The target is a SWIM-type domain-containing protein from Halobacteria: MNIDEKTIRNLCTDPAFERGQKYRNEGRIQRIERFDVVATAIVQGSSQYDVTVERGEGTIDARCTCPYDGAGECKHVVAVLLDVAADTPRDESERVESALQNVSADGLRTFLRDVLAEHPDLRDRFLARFGDTCKSVEEYRVEIEQLFDRHAQDYPVVTDAIDFSHFFELAERYHERERYLKAATVYRALFEGIDNNGVRIDAAYDHYAKALQSALDGYVKCVLAADPDQGEFEKYISVLEDQAASEHSANTEQFYRAIDDLEERR

The starting design is an 86-residue minibinder: MDLIILIIALLIAFIESVRWYRRRQRELRELYRRSSKRMSPDERKKLEKFVERSMAKTTDVFFERLIANFDYIFRLFRKYLRRRRR

Computed backbone of the complex, before any changes:
């Protein structure tokens, strides 16, 4: 990963850059690991924040679980980028490739089976990519509710940005395989789960509104791609109507707009 | 008869929106009441500010919800009228 300071300055505001330098110099990066073009770190701020940076062709994609919603990247991302630029972490992908030279296909299958047995998130991603099974809406909703519960353990409202990328990636894997209704199931669980937890979310954060809208956009895309008959189409409309009318919903307009999108583009 | 159906639907949507508004305010007050007992004064002040922002936002959301529901009812009513004309 080749990252220069000029590129980092272009990704953030001047105050964020200065705060990021301070964070790095204070030793707030508690752990940093690199795998190929991806670096992940834990940064100590008000809470522990997870930072992921990925080097692409002329681009840097970054994510942080902090509530920052200002211009450019947050100080936590800046701190991590500065650390990678100054002292590039060892690339763990080289160690993994070296080990792979010596392992048999049967050994890989056994290891993978053991890993999948212990890691439900990886199991879901594996099945989305290679299998024909999908969890129910309720099973995904339970997982999303557990995310909100974990992020509200010490304080009764969620104060950080929950990372929903696992679910968006699952849906994208099903979509790529043209399993549109399975992808729609994941998107449905997302918009229901986020909307149902609106009381626990600080309205100052755009993160959850953006995640909700992305889930609705994905749901619409997948239902349209599935091209259901009129009776099934009306069932997918009913899902949105029921959520818009629910006693939890603060996002009624977004749900009705998604219905409009479905009816217009069909 | 058709106008009566529309008026009843709009009235139901208005009542539902008021019930939603009152429920959301109760939920926020209860959140504060249950949580503030275990908090330091500083944590309590942060939670107070969160609840104040959320209650202020609830009024905006109430009107957004009401307008959205009315617009949707009018759309369904126009569909109903088109089906009768066929």

The binder lays two helices across a site made largely of target loops. One loop presents Y155, P156 and V157, a second stretch runs from V199 to A203, and a third from A245 to A250. Beside them lies a helical surface bearing T252, Y256 and the acidic E241, D260 and E263. Throughout, residues numbered above 150 are the target's, and the rest are the binder's. Every structure and effect described here comes from a computer prediction of the interface, not from measurement.

Trial 1 makes the mutations L31F, S35M and F50N. In the starting design, L31 grazes P156 and V157, S35 rests on P156, and F50 lies against V157, I201 and D202. Applied to this binder, the set is predicted to be highly detrimental to binding. The variant cannot be placed reliably on the target, so its contacts are unknown. Trading a large ring for a small polar amide on a mostly hydrophobic patch is a plausible cause. The starting design remains the running best.

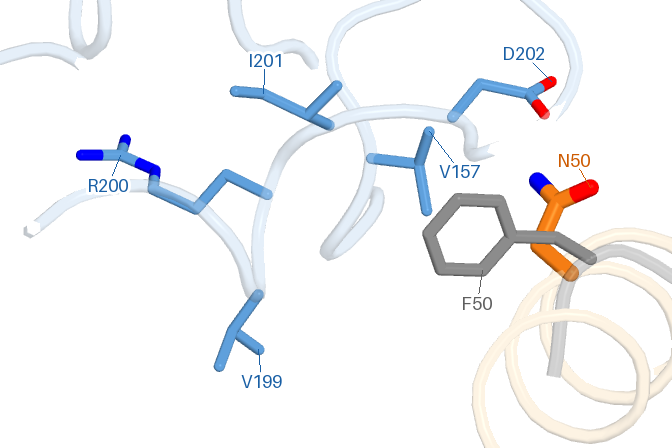
F50N beside target V157, I201 and D202, with the old side chain gray, the new one orange and target residues blue. In every panel, a dashed line is a polar contact in that particular model; only those that persist from model to model count as bonds in the text.

Trial 2 makes R65K and N69H in helix 2. R65 hydrogen-bonds to T252 and the backbone of A245, S246 and S249, while N69 hydrogen-bonds to Y256. Against the target, the pair makes for a better predicted binder and is carried forward. K65 bonds to the backbone of A244 and S249, and both bonds to and leans on T252. H69 keeps the bond to Y256 while settling against that residue and A245. Both positions add packing to their polar contacts, so either could account for the gain.

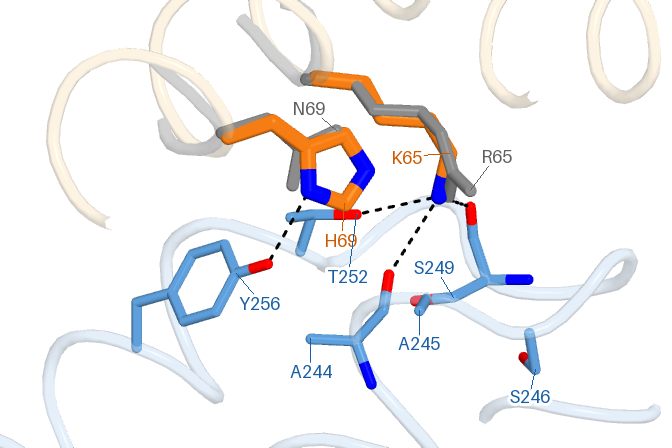
R65K and N69H with target A244, A245, S249, T252 and Y256.

Trial 3 makes R24Y, F50I and K65T. R24 touches V199 and hydrogen-bonds to the H248 backbone, F50 covers the V157 patch, and K65 bonds to A244, S249 and T252. Checked in silico, this looks like a large downgrade. Y24 and T65 still touch V199 and T252 respectively but make no hydrogen bonds, and I50 loses I201. Binder L47 also stops packing against Y155. Threonine is probably too short to reach the backbone that lysine held, though any of these losses could matter.

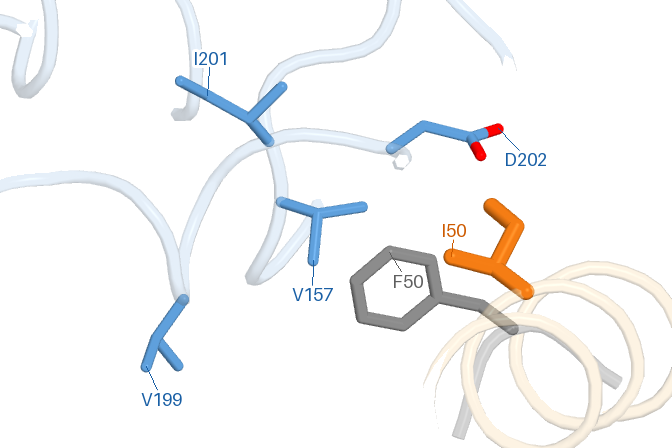
F50I with target V157, V199, I201 and D202.

Trial 4 makes A68V and R75K. A68 nestles among T252, E253 and Y256, and R75 forms a salt bridge with D260. Owing to these mutations, the modelled complex weakens sharply. V68 keeps the same neighbours and K75 pairs with both D260 and E263, while the distant L47 loses its packing against Y155. The local contacts do not explain the drop. One possibility is that valine, which branches right beside the backbone, fits this helical position poorly.

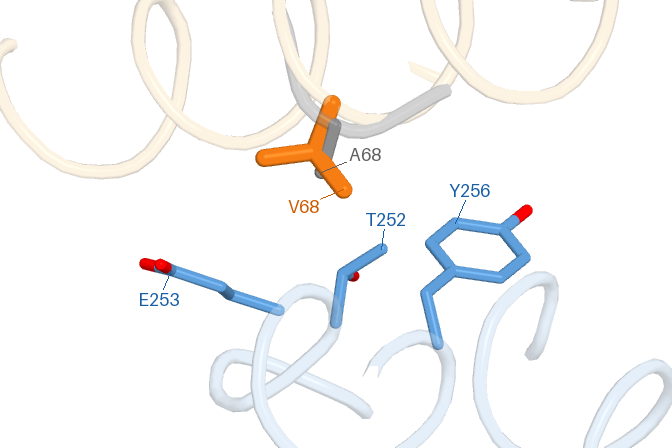
A68V with target T252, E253 and Y256.

Trial 5 makes L31F and K46I. In the running best, L31 rests on P156 and K46 only brushes Y155. The pair is predicted to be very harmful to binding. F31 reaches both P156 and V157, and I46 remains marginal, but L47 loses its backbone hydrogen bond and its packing with Y155. The bulkier ring may shift how this target loop sits, gaining one contact at the expense of more useful ones.

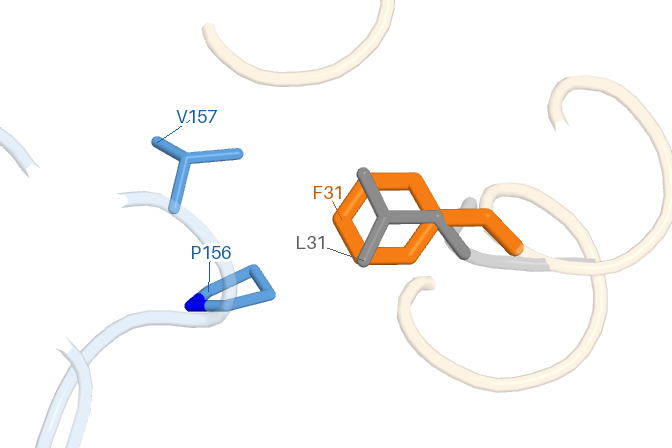
L31F with target P156 and V157.

Trial 6 makes E43A and F50Y. E43 lies at the fringe of Y155, and F50 contacts V157, I201 and D202. The result is an essentially unchanged binder in the prediction, and the running best stands. A43 stays peripheral, and binder K46 now meets Y155. Y50 still lies against V157 and D202, and hydrogen-bonds to the backbone of V199 and I201. Keeping an aromatic ring seems to be enough here, with no evident return from the added bonds.

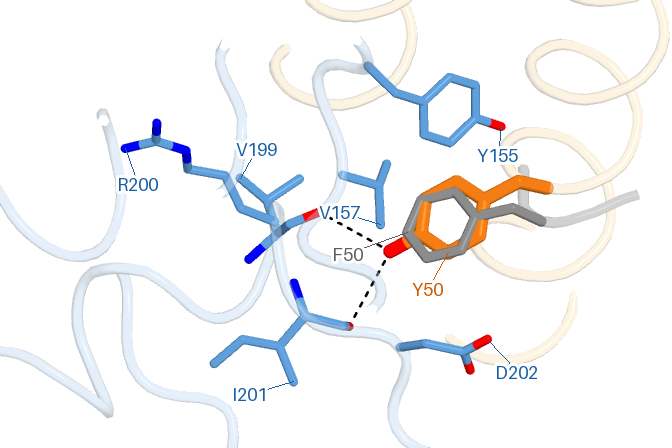
F50Y with target V157, V199, I201 and D202.

Trial 7 makes R23K, S35N and E43K. R23 lies along E247 and forms a salt bridge with it, S35 touches P156, and E43 hardly reaches Y155. In silico, the set looks like an upgrade, and all three mutations join the running best. K23 touches E247 without the salt bridge in this model, N35 stays on P156, and K43 remains at the edge. These contacts offer no clear explanation, although the added positive charge might suit an acidic target.

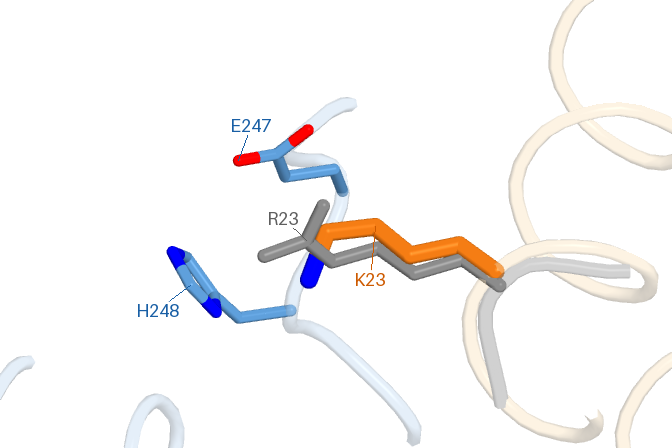
R23K with target E247 and H248.

Trial 8 makes E16H, W20F and R75K. E16 has no stable partner on the target, W20 covers E247, S249 and A250 and bonds to the S249 backbone, and R75 pairs with D260. With these mutations the modelled complex strengthens, giving a new running best. F20 gives up the hydrogen bond but adds H248 to its packing, K75 bridges D260 and E263, and H16 skims A245. Elsewhere, K23 meets H248, E27 meets V199 and K46 meets Y155. The smaller ring may let helix 1 settle closer, though no mutation is isolated. Since R75K is tolerated here, A68V becomes the likelier culprit in trial 4.

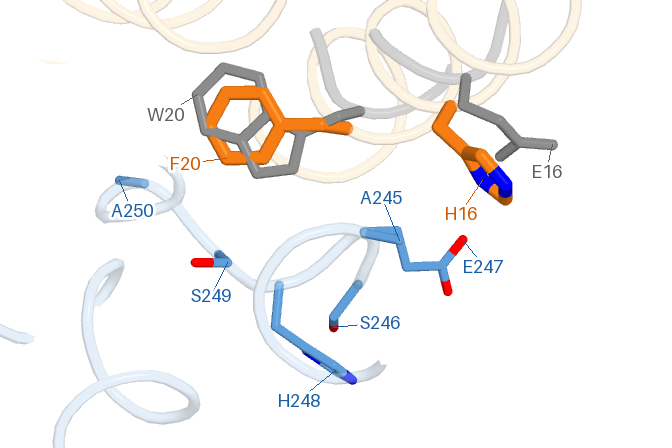
W20F and E16H with the target stretch from A245 to A250.

Trial 9 makes K23R, N35G and A68Q. K23 now touches H248 and has a salt bridge with E247, N35 rests on P156, and A68 faces T252, E253 and Y256. Together they are predicted to be neutral for binding, and are not kept. R23 and Q68 retain those partners, G35 nearly loses P156, and K75 lets go of E263. Position 68 evidently has room for glutamine, which suggests that valine's trouble is shape more than size.

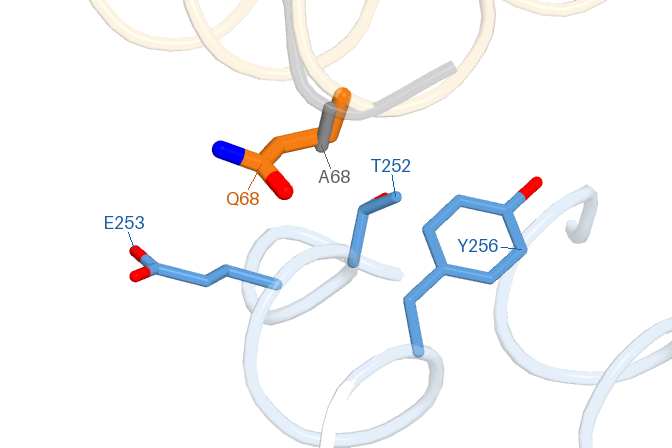
A68Q with target T252, E253 and Y256.

Trial 10 makes R24F, L28V and F50R. R24 and L28 both touch V199, R24 also bonds to the H248 backbone, and F50 sits on V157, I201 and D202. These make for a far worse predicted binder. F24 lies against G198 and V199 without the hydrogen bond, V28 scarcely reaches V199, and R50 exchanges its packing for a salt bridge with D202. K46 and L47 both lose Y155. A charge pair apparently cannot make up for so much lost hydrophobic contact.

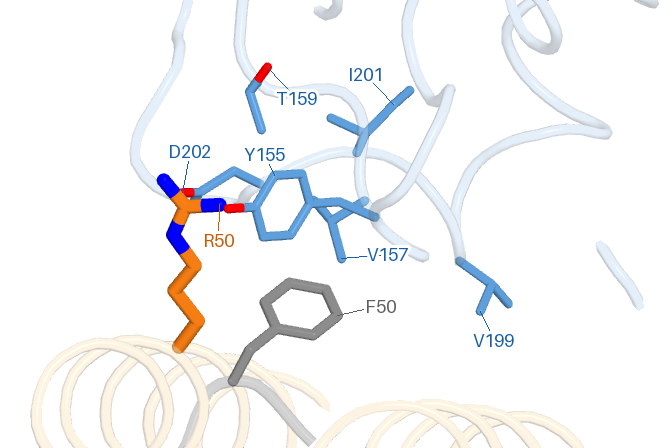
F50R with target V157, I201 and D202.

Trial 11 makes L76K and F77H, at helix 2 positions with no lasting contact to the target. Computationally this looks like a wash, and neither is kept. K76 gains a salt bridge with E241, K75 loses its bridge with E263, and H77 stays out of the interface. One charge pair may simply offset the other.

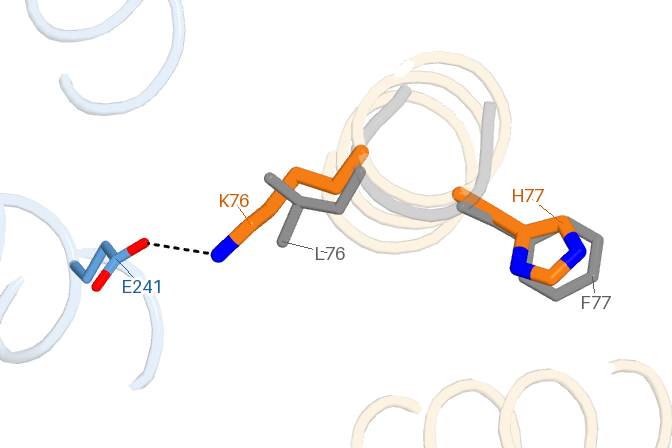
L76K and F77H with target E241.

Trial 12 makes F20Y, L28S and R53H. F20 lies along the loop from E247 to A250, L28 touches V199, and R53 forms a salt bridge with D202. Owing to the three, the predicted complex weakens. Y20 keeps the same loop contacts, but S28 only grazes V199 and H53 has no steady partner. The two shortened side chains are the more visible suspects, although a cost from the tyrosine hydroxyl cannot be excluded.

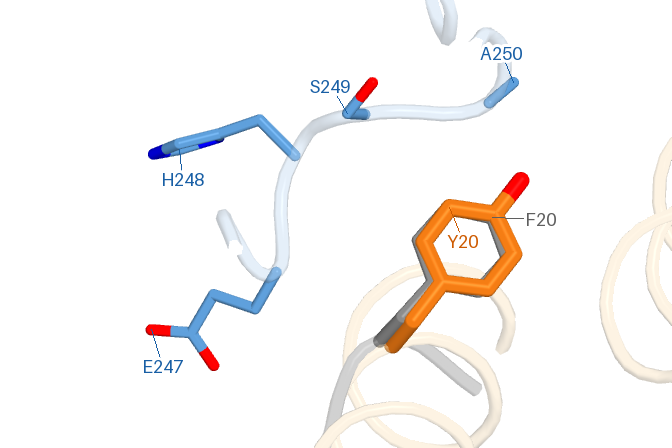
F20Y with target E247, H248, S249 and A250.

Trial 13 makes R19E, F20Y and L47R. R19 brushes E247, F20 covers the same loop, and L47 lies against Y155 and P156, with a backbone hydrogen bond to Y155. The set is predicted to be strongly detrimental to binding. R47 keeps only the packing with Y155, Y20 loses E247, and E19 makes no stable contact. K23 and R24 also lose their hold on H248, and L28 leaves V199. Glutamate may be repelled by E247, while arginine probably fits the Y155 loop less well than leucine.

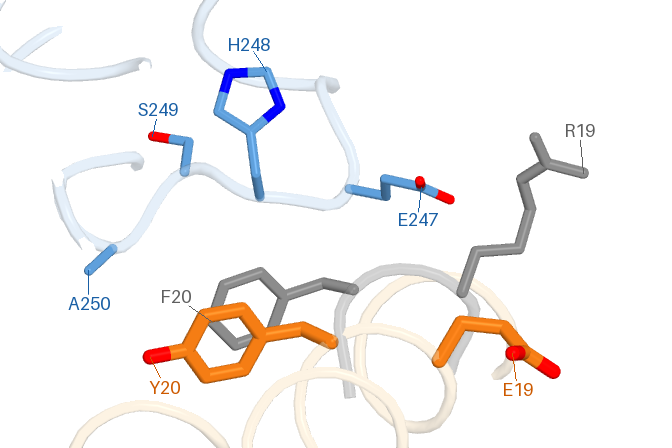
F20Y and R19E with the target loop from E247 to A250.

Trial 14 makes M1G at the binder's N terminus and F77H in helix 2. Neither original residue engages the target. The predicted binder is about as good as before, and the running best is retained. The new residues also stay clear of the target, which probably explains the indifference.

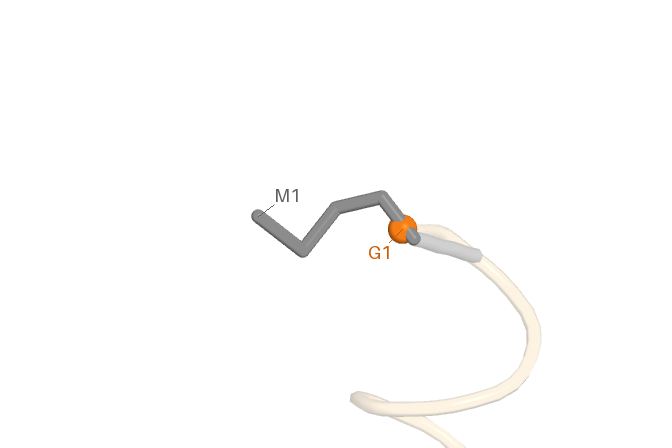
M1G, with no target residue near enough to be drawn.

Trial 15 makes F20R, L47Q and K79E. F20 rests on the E247 loop, L47 holds Y155 and P156, and K79 pairs with E263. In silico, this looks like a severe downgrade. No dependable bound arrangement emerges, so only general chemistry can suggest why. Two hydrophobic contact residues turn polar, and a negative charge is placed where it would face E263.

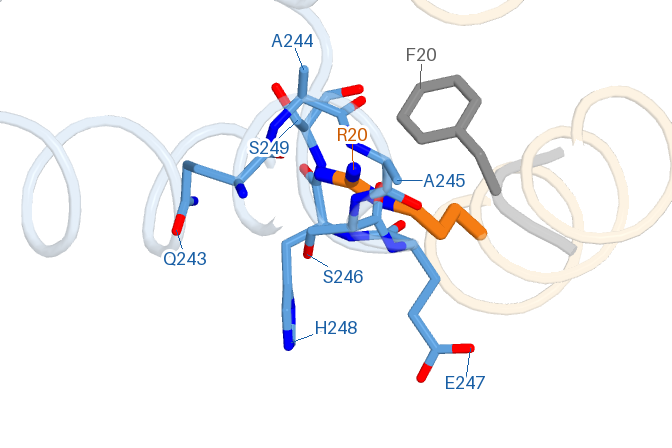
F20R, with the variant laid onto the earlier design's pose, beside target Q243 to S249.

Trial 16 makes L47N and F50I. L47 meets Y155 and P156, and F50, one helical turn along, meets V157, I201 and D202. With both replaced, the modelled complex weakens. N47 keeps its neighbours but loses the backbone hydrogen bond, I50 touches T159 in place of I201, and K23 loses its packing against E247 and H248. As in trial 3, isoleucine misses I201, hinting that position 50 needs the reach of a ring as well as hydrophobicity.

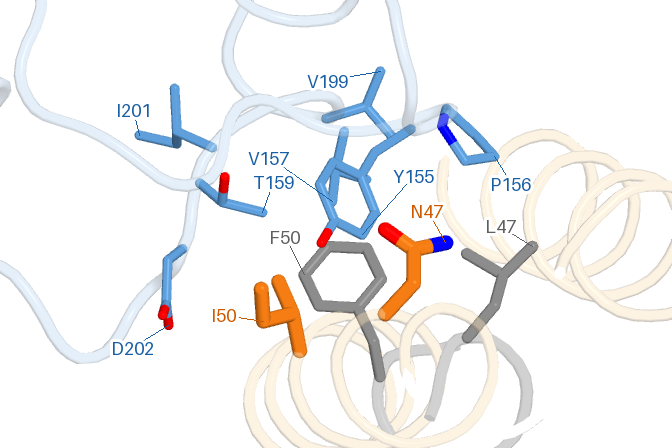
F50I and L47N with target Y155, P156, V157, T159, I201 and D202.

Trial 17 makes E27K, L31P and K65R. E27 touches V199, L31 touches P156, and K65 holds T252 and the backbone of A244, S246 and S249. The combination is predicted to be detrimental to binding. K27 only skims V199 and H248, P31 stays on P156, and R65 bonds to the target backbone but loses T252. K23, R24 and L28 shed contacts too, which would fit proline distorting helix 1, though the return to arginine may also contribute.

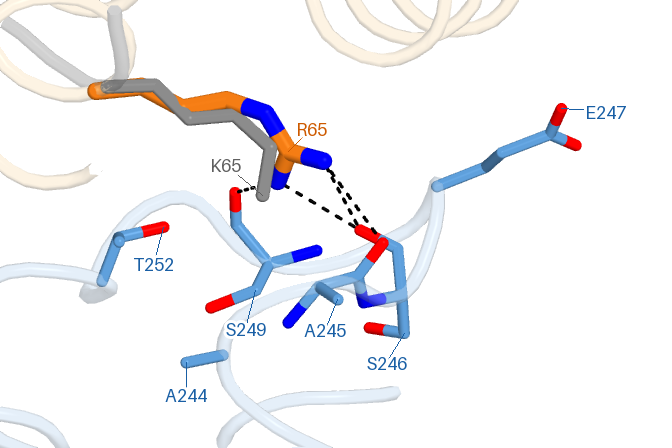
K65R with target A244, A245, S246, S249 and T252.

The overall best is the design from trial 8, which carries E16H, W20F, R23K, S35N, E43K, R65K, N69H and R75K. It is predicted to bind far better than the start, with a confidently modelled interface.

Its sequence is: MDLIILIIALLIAFIHSVRFYRKRQRELRELYRRNSKRMSPDKRKKLEKFVERSMAKTTDVFFEKLIAHFDYIFKLFRKYLRRRRR

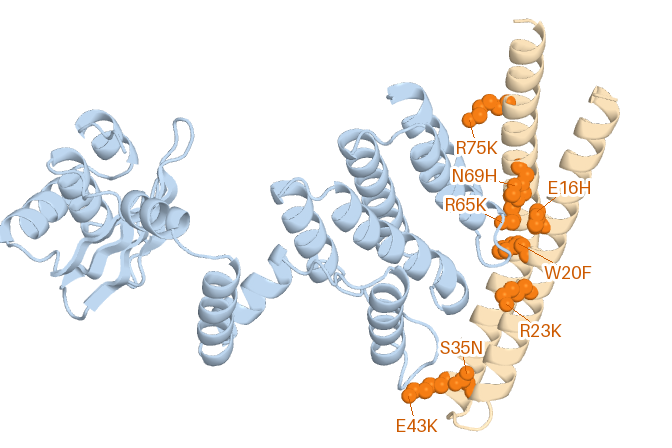
The whole final complex, with the target pale blue, the binder pale orange and side chains that differ from the start as orange spheres.

For this target, the predictions favor hydrophobic side chains on the loops, supported by long polar ones, with the caution that every trial changes several residues at once. Position 50 does best with phenylalanine or tyrosine across V157, I201 and D202. Leucine is favored at 47 against Y155 and P156, at 31 against P156 and at 28 against V199, and phenylalanine at 20 along the loop from E247 to A250.

Around these, the favored polar residues are arginine at 24 reaching the H248 backbone, lysine at 65 holding T252 and the nearby backbone, and histidine at 69 against Y256. Positive side chains at 23, 53, 75 and 79 complement E247, D202, D260 and E263. V61 on A250 and Y72 on E241, Y256 and I259 also belong to the interface, but go untested.

The predictions argue against non-aromatic residues at 50, polar replacements at 47, shorter side chains at 28 or 65, aromatic ones at 24, phenylalanine or proline at 31, valine at 68, and new negative charges facing the target's acids. They favor preserving the hold on Y155 and H248 over adding an extra hydrogen bond or salt bridge elsewhere.